# Designing a minibinder for a LexA repressor DNA-binding domain-containing protein

The target is a bacterial LexA repressor DNA-binding domain-containing protein.

Target sequence: MHVQVEIELDVPPTTVHHEFMQRSANSLTNDKNSVHITTPKDREMMIMAEFTMQKARQGDVVDKIGKTFHFIKNYQDITIWFPKKASHRPIAAKSYTPKQGQYLAFIYYYTKLNGRSPAERDIQNYFKTTPPTVHRMILELEKRGLITRVPNQPRSIKLLLSRAEIPDLN

Starting binder: SVSKAFDLVDEFVEKTGASVDNKLIIYKILFNLLIYGNPEAFRKGIRELAKENGIDPKEAEEFIDRIIEEFEKLQ

The two are predicted to dock like this:
């Protein structure tokens, strides 16, 4: 199973952070060649680990990863993902239009600033457009596999893209 | 060097037969030493782990001394 761990720090990662991440991931993985420790160019206060593990229940894997990385000093948050394939990829040519990209950027920004995803009304107000236009765009983003949502549940939109795959908000 | 300190953990784990789970705990205790700079917390953490796992106290003290020596070189 593929695992991706993102750790937000309150300082730029040091050699100690990188060595700890590398050694811990090497001890958790079933394939040391799968291990990649990076700090994205646009996220100077983040450290990310990608690696494979033996298949197990996601809850058990989340618990083990959490216990492993819980005590890193200077962290703000930890996010764990289970992508279907290795997600160490160059930012692909955009799989979305520029307008779709602006919706994705707004959803990301709003969620980061407010601690919850936007309602369709928040999107409508930001883009100064109509409820049917917003709803059609949300359905198209879901159809393209860029977000998930729960029908008839407000604020249920979740991005399926990483920060690096989302454009700047204009 | 930071890399040598982590090598010393790997060596200690191999020599004592400690589990992978214990290796990960020792990495965290070492991380905390290198970031916080608290040698007494490191000594306490390793001694407790050694006691809980039946690791020879002599081996634990030798390991502690080598790590503290390496930590002091990094200051």
């Amino acid at each position: 199973m593929h695992v991706q761990v993102e750790i937000e720090l309150d300082v730029p990662p040091t050699t100690v952070h990188h060595e700890f991440m590398q050694r811990s991931a090497n001890s958790l993985t079933n394939d040391k060649n799968s291990v990649h420790i990076t700090t994205p160019k646009d996220r100077e206060m983040m450290i990310m680990a990608e690696f494979t593990m033996q298949k197990a229940r996601q809850g058990d894997v989340v618990d083990k990863i959490g216990k492993t990385f819980h005590f890193i000093k200077n962290y703000q948050d930890i996010t764990i993902w289970f992508p279907k394939k290795a997600s160490h990829r160059p930012i692909a040519a955009k799989s979305y239009t520029p307008k779709q990209g602006q919706y994705l950027a707004f959803i990301y920004y709003y969620t980061k600033l407010n601690g919850r995803s936007p309602a369709e009304r928040d999107i409508q107000n930001y883009f100064k457009t109509t409820p049917p236009t917003v709803h059609r765009m949300i359905l198209e983003l879901e159809k393209r596999g860029l977000i998930t949502r729960v029908p008839n549940q407000p604020r249920s939109i979740k991005l399926l893209l990483s920060r690096a795959e989302i454009p700047d908000l204009n | 060097s930071v890399s040598k300190a982590f090598d010393l953990v790997d060596e200690f784990v191999e020599k004592t037969g400690a589990s992978v789970d214990n290796k990960l705990i020792i990495y965290k205790i070492l991380f905390n030493l290198l970031i916080y700079g608290n040698p007494e917390a490191f000594r306490k953490g390793i001694r407790e782990l050694a006691k809980e796992n039946g690791i020879d106290p002599k081996e634990a003290e030798e390991f502690i001394d080598r790590i503290i020596e390496e930590f002091e070189k990094l200051q």

Every structure and binding effect here is a computed best guess, not a measurement.

## The binder's second helix and its neighbors

Is binding lost with Phe31Trp? The binder's Phe31 rests against the target's Val16, His17, Phe20 and Ile72. Yes, predicted binding declines sharply, and no reliable bound arrangement emerges. Tryptophan's double ring may be too bulky here.

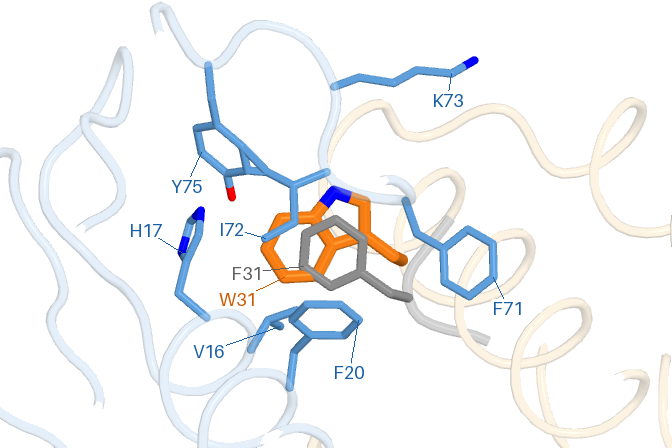
Phe31Trp, with the old side chain gray, the new one orange and target residues blue, including Val16, His17, Phe20 and Ile72. Here and below, any dashes link polar atoms that lie close in one sampled model; the text goes by what most predictions agree on, which may be fewer bonds.

So if I introduce Lys28Ala and Phe31Tyr, does binding go down? Lys28 touches the target's Phe20 and Phe71 and hydrogen-bonds to its Lys67 backbone, while Phe31 occupies the site just described. No, predicted binding goes up, and this variant becomes the current lead. Ala28 touches only Phe71. Tyr31 keeps the ring's contacts and adds hydrogen bonds to the target's His17 and Asn74. The binder's Ile25 and Asn32 now reach Phe71, and its Tyr36 bonds to the Asn74 backbone. Removing the long lysine may let the helix settle while the hydroxyl anchors it, but neither swap can claim sole credit.

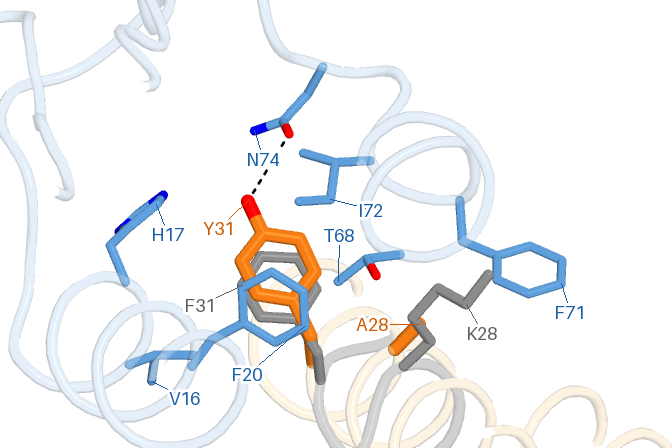
Lys28Ala and Phe31Tyr with the target's Val16, His17, Phe20, Phe71, Ile72 and Asn74.

What consequence do Asp7Arg and Asn32Asp have for binding? Asp7 forms a salt bridge with the target's Arg23, and Asn32 hydrogen-bonds to its Phe71 backbone. Modelled binding becomes much weaker. Arg7 puts positive charge beside Arg23, the binder's Ser3 loses its bonds to that arginine, and Asp32 only grazes Phe71. Repulsion is a plausible cause, as is losing the hydrogen-bond donor at position 32.

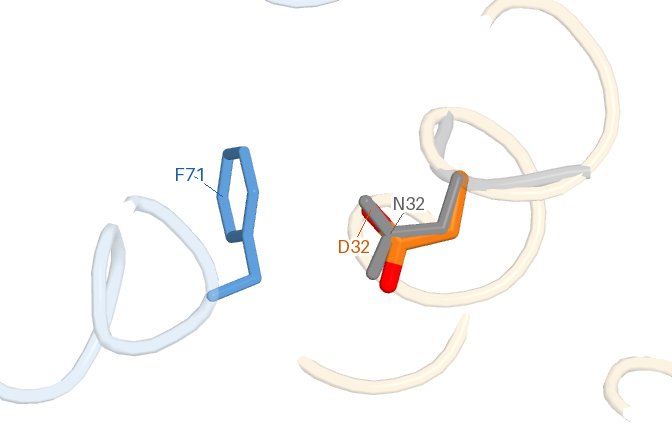
Asn32Asp beside the target's Phe71.

Should Tyr27Gln with Tyr36Gln be considered a gain-of-binding variant? Tyr27 lies against the target's Phe20, Arg23 and Ser24, while Tyr36 touches Asn74 and bonds to its backbone. No, the predicted effect is about neutral, so the lead stays. Gln27 still meets Phe20 and Arg23, and Gln36 shifts to the target's Lys73. Nearby contacts are both gained and lost, suggesting that the interface can adjust without these rings.

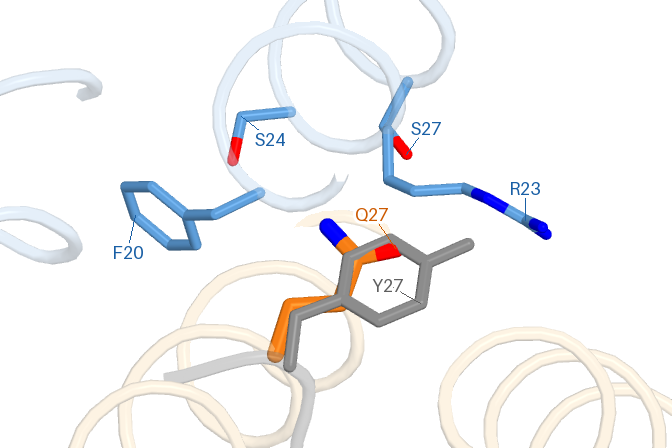
Tyr27Gln with the target's Phe20, Arg23, Ser24 and Ser27.

Do Asn32Tyr and Leu34Trp make this binder stickier? Asn32 holds the target's Phe71 backbone, and Leu34 touches its Val16. No, it is predicted to be far less sticky. Trp34 still reaches Val16, but Tyr32 finds no lasting partner, and the binder's Tyr31 loses both hydrogen bonds. The added bulk may push the helix out of place.

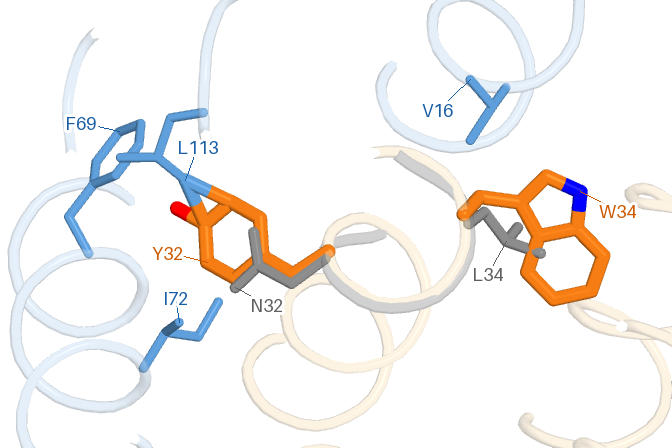
Asn32Tyr and Leu34Trp, with the old binder laid onto the new pose, near the target's Val16, Phe69, Ile72 and Leu113.

## The binder's third and fourth helices

Is binding lost with Pro57Met? Pro57, in the fourth helix, has no consistent contact with the target. No, binding is essentially preserved in the prediction. Methionine stays clear of the target too, which probably explains the indifference, and the lead is unchanged.

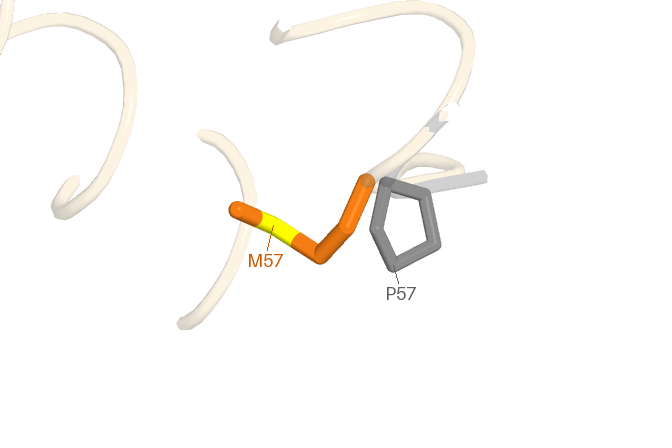
Pro57Met, with no target residue close enough to draw.

So if I introduce Gly45Glu, does binding go down? Gly45, in the third helix, also lies outside the interface. No, computed binding holds roughly steady, and the swap is not kept. Glu45 gains no partner. The binder's Leu24 and Ile25 pick up contacts with the target's Lys64 and Thr68, apparently to little effect.

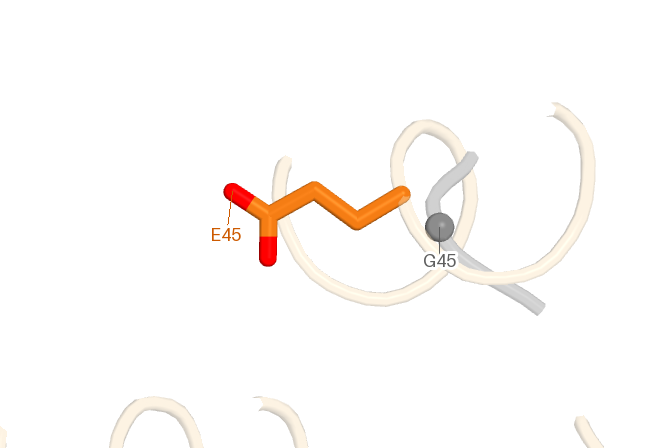
Gly45Glu, with no target residue within drawing range.

## Around the target's Phe20, Arg23 and Phe71

What consequence do Ser3Asn and Ala28Lys have for binding? Ser3 hydrogen-bonds to the target's Arg23 through both backbone and side chain, and Ala28 touches its Phe71. Predicted binding becomes far weaker. Asn3 keeps only the side-chain bond. The restored Lys28 still meets Phe71, but the binder's Ile25 and Asn32 lose their hold on it. This fits the idea that lysine crowds its neighbors, although Asn3 may share the blame.

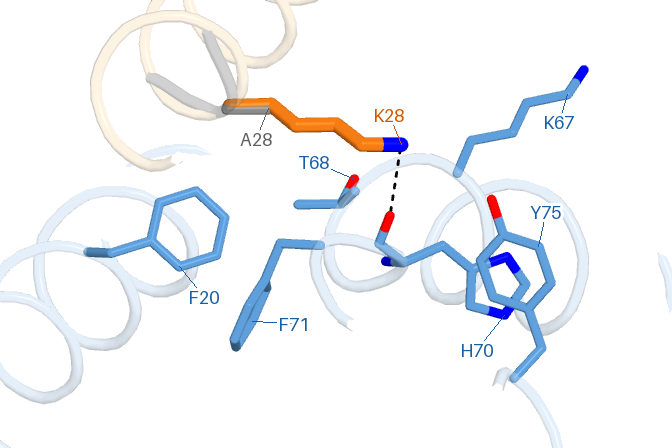
Ala28Lys with the target's Phe20, Lys67, Thr68 and Phe71.

Should Ala28Ser with Tyr31Phe be considered a gain-of-binding variant? Ala28 touches the target's Phe71, while Tyr31 sits among its Val16, His17, Phe20 and Ile72 and bonds to His17 and Asn74. No, modelled binding is about level, and the lead stands. Ser28 keeps the Phe71 contact, and Phe31 keeps the packing without the hydrogen bonds. A small residue at 28 and a six-membered ring at 31 seem sufficient in this setting.

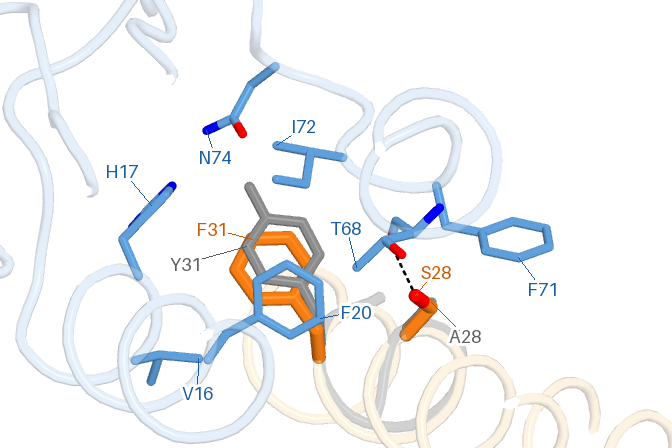
Ala28Ser and Tyr31Phe with the target's Val16, His17, Phe20, Phe71, Ile72 and Asn74.

Does Tyr27Pro make this binder stickier? Tyr27 spans the target's Phe20, Arg23 and Ser24. No, the prediction is much less sticky. Pro27 touches only Phe20, the binder's Ser3 lets go of Arg23, and its Asp21 loses a salt bridge to the target's Lys64. Since a variant with glutamine here was tolerated, the likely problem is proline distorting the helix.

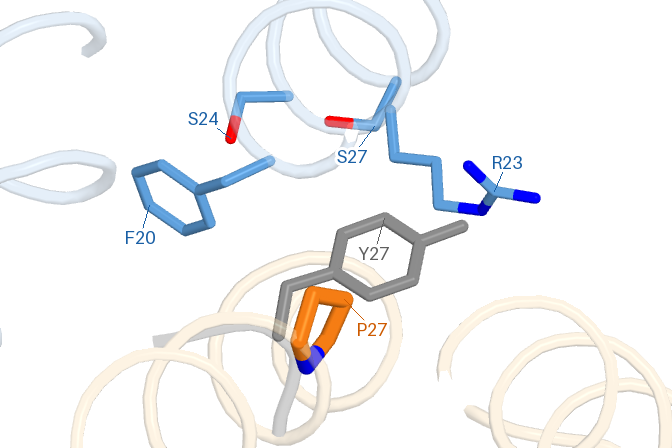
Tyr27Pro with the target's Phe20, Arg23, Ser24 and Ser27.

Is binding lost with Phe6Asn and Tyr31Leu? Phe6, in the first helix, lies against the target's Glu19, Phe20 and Arg23, while Tyr31 meets Phe20 and the residues around His17. Yes, predicted binding declines steeply, with no trustworthy placement of the binder. Both rings beside Phe20 are gone, which probably removes important hydrophobic packing, though their separate roles remain unresolved.

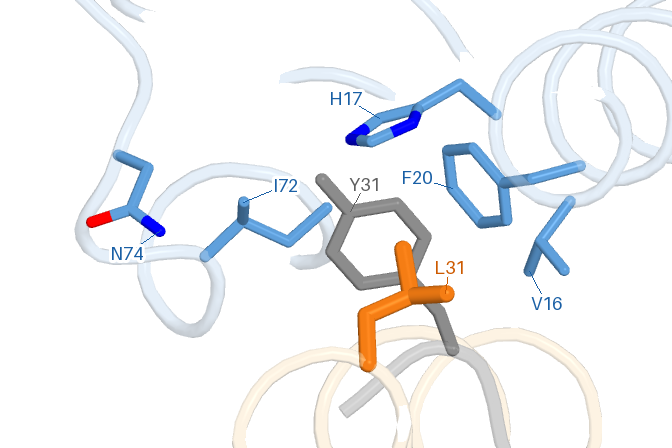
Tyr31Leu with the target's Val16, His17, Phe20, Ile72 and Asn74.

## The target's Ile72 to Asn74 loop and the facing helix

So if I introduce Tyr36Glu, does binding go down? Tyr36 touches the target's Asn74 and hydrogen-bonds to its backbone. No, predicted binding goes up, making this the current lead. Glu36 packs against the target's Lys73 and forms a salt bridge with it. The binder's Leu24, Ile25 and Asn32 gain contacts with Lys64, Thr68 and Ile72 respectively, while its Tyr31 gives up the Asn74 bond. Charge pairing may help, but so might shedding a bulky ring and reseating the helix.

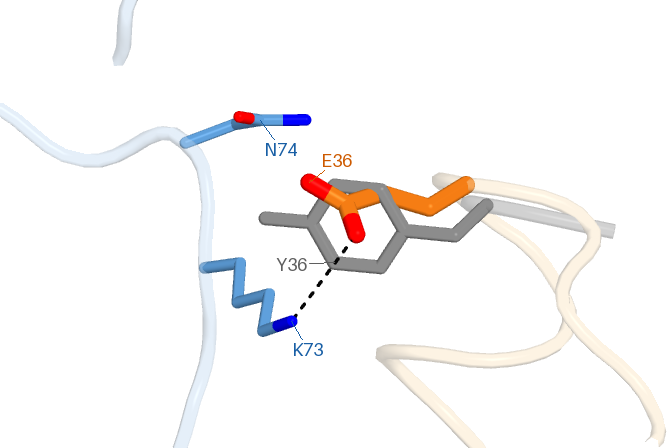
Tyr36Glu beside the target's Lys73 and Asn74.

What consequence does Tyr31Phe alone have for binding? Tyr31 still packs among the target's Val16, His17, Phe20 and Ile72, with a hydrogen bond to His17. Computed binding becomes weaker, so tyrosine stays. Phe31 retains the packing but loses the bond, and the binder's Val2, Leu24 and Ile25 each drop a contact. The hydroxyl seems useful here, though the neutral result alongside Ala28Ser suggests its value depends on context.

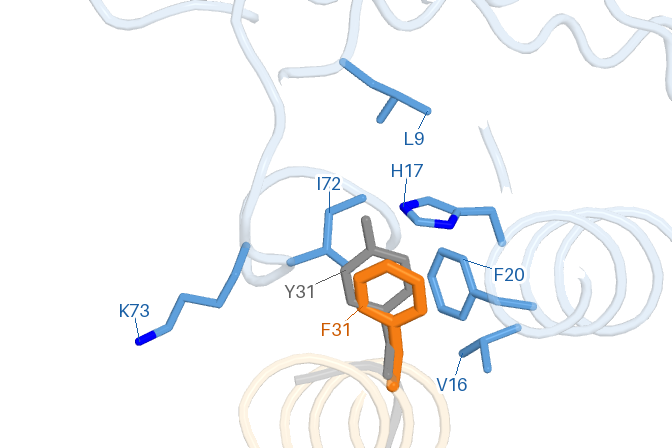
Tyr31Phe with the target's Val16, His17, Phe20 and Ile72.

Should Glu36Gly be considered a gain-of-binding variant? Glu36 touches the target's Lys73 and pairs with its charge. No, the predicted effect is roughly neutral, and glutamate stays. Gly36 makes no lasting contact, but the binder's Ile35 now reaches Lys73. The salt bridge therefore looks dispensable, and the earlier gain may owe something to removing tyrosine.

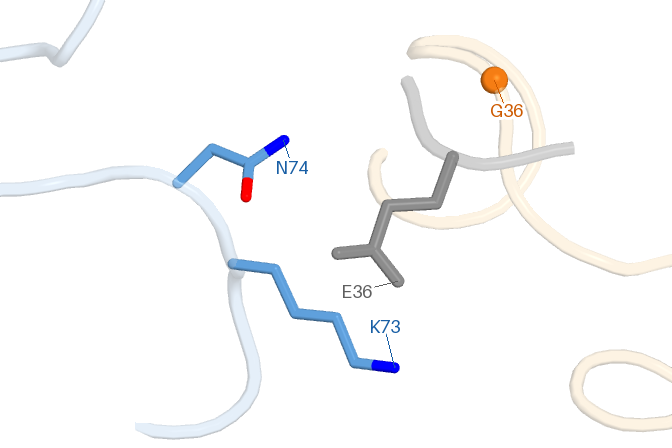
Glu36Gly beside the target's Lys73 and Asn74.

Does Phe6His make this binder stickier? Phe6 rests on the target's Glu19, Phe20 and Arg23. No, it is predicted to be far less sticky, and no dependable complex emerges. Histidine is smaller and more polar, so this single swap suggests the site needs a hydrophobic ring, consistent with the Phe6Asn variant.

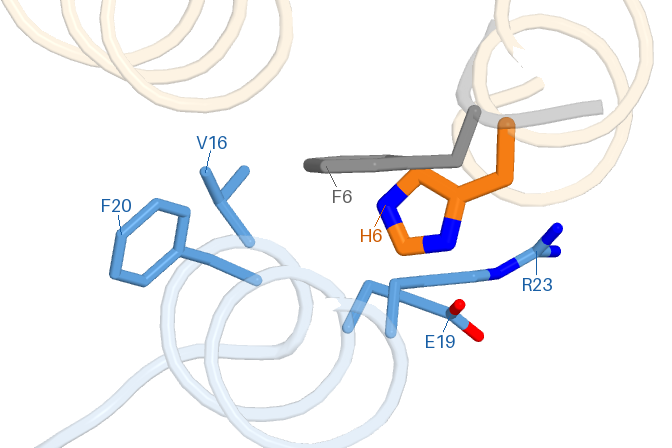
Phe6His, with the variant laid onto the earlier design's pose, near the target's Val16, Glu19, Phe20 and Arg23.

## The complete interface

The best design carries Lys28Ala, Phe31Tyr and Tyr36Glu. It is predicted to bind far better than the starting binder, with a confidently modelled interface.

Final binder: SVSKAFDLVDEFVEKTGASVDNKLIIYAILYNLLIEGNPEAFRKGIRELAKENGIDPKEAEEFIDRIIEEFEKLQ

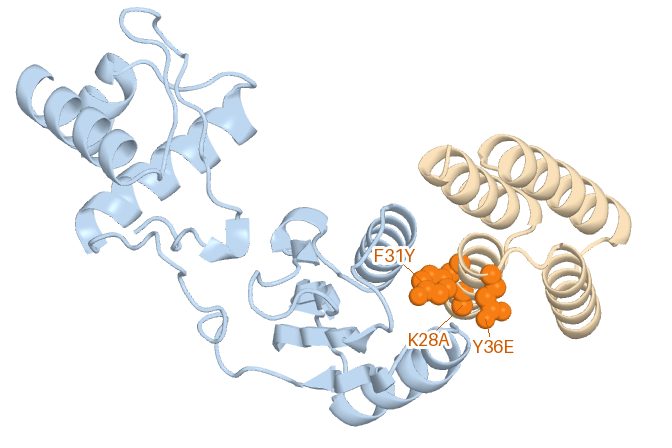
The final complex, with the target pale blue, the binder pale orange and side chains that differ from the start as orange spheres.

The predictions favor two binder rings beside the target's Phe20: phenylalanine at 6 and tyrosine at 31, whose hydroxyl reaches the target's His17. They favor keeping Ser3, Asp7 and Asp10 around the target's Arg23, a small residue at 28, and Asn32 for the target's Phe71 backbone, although support for these comes from contacts and paired swaps. At binder position 36, glutamate suits the target's Lys73, but glycine does about as well.

They disfavor polar replacements at binder position 6, tryptophan at 31 and proline at 27. On the less certain evidence of paired swaps, they also argue against positive charge facing the target's Arg23, lysine at 28, and extra bulk at 32 and 34.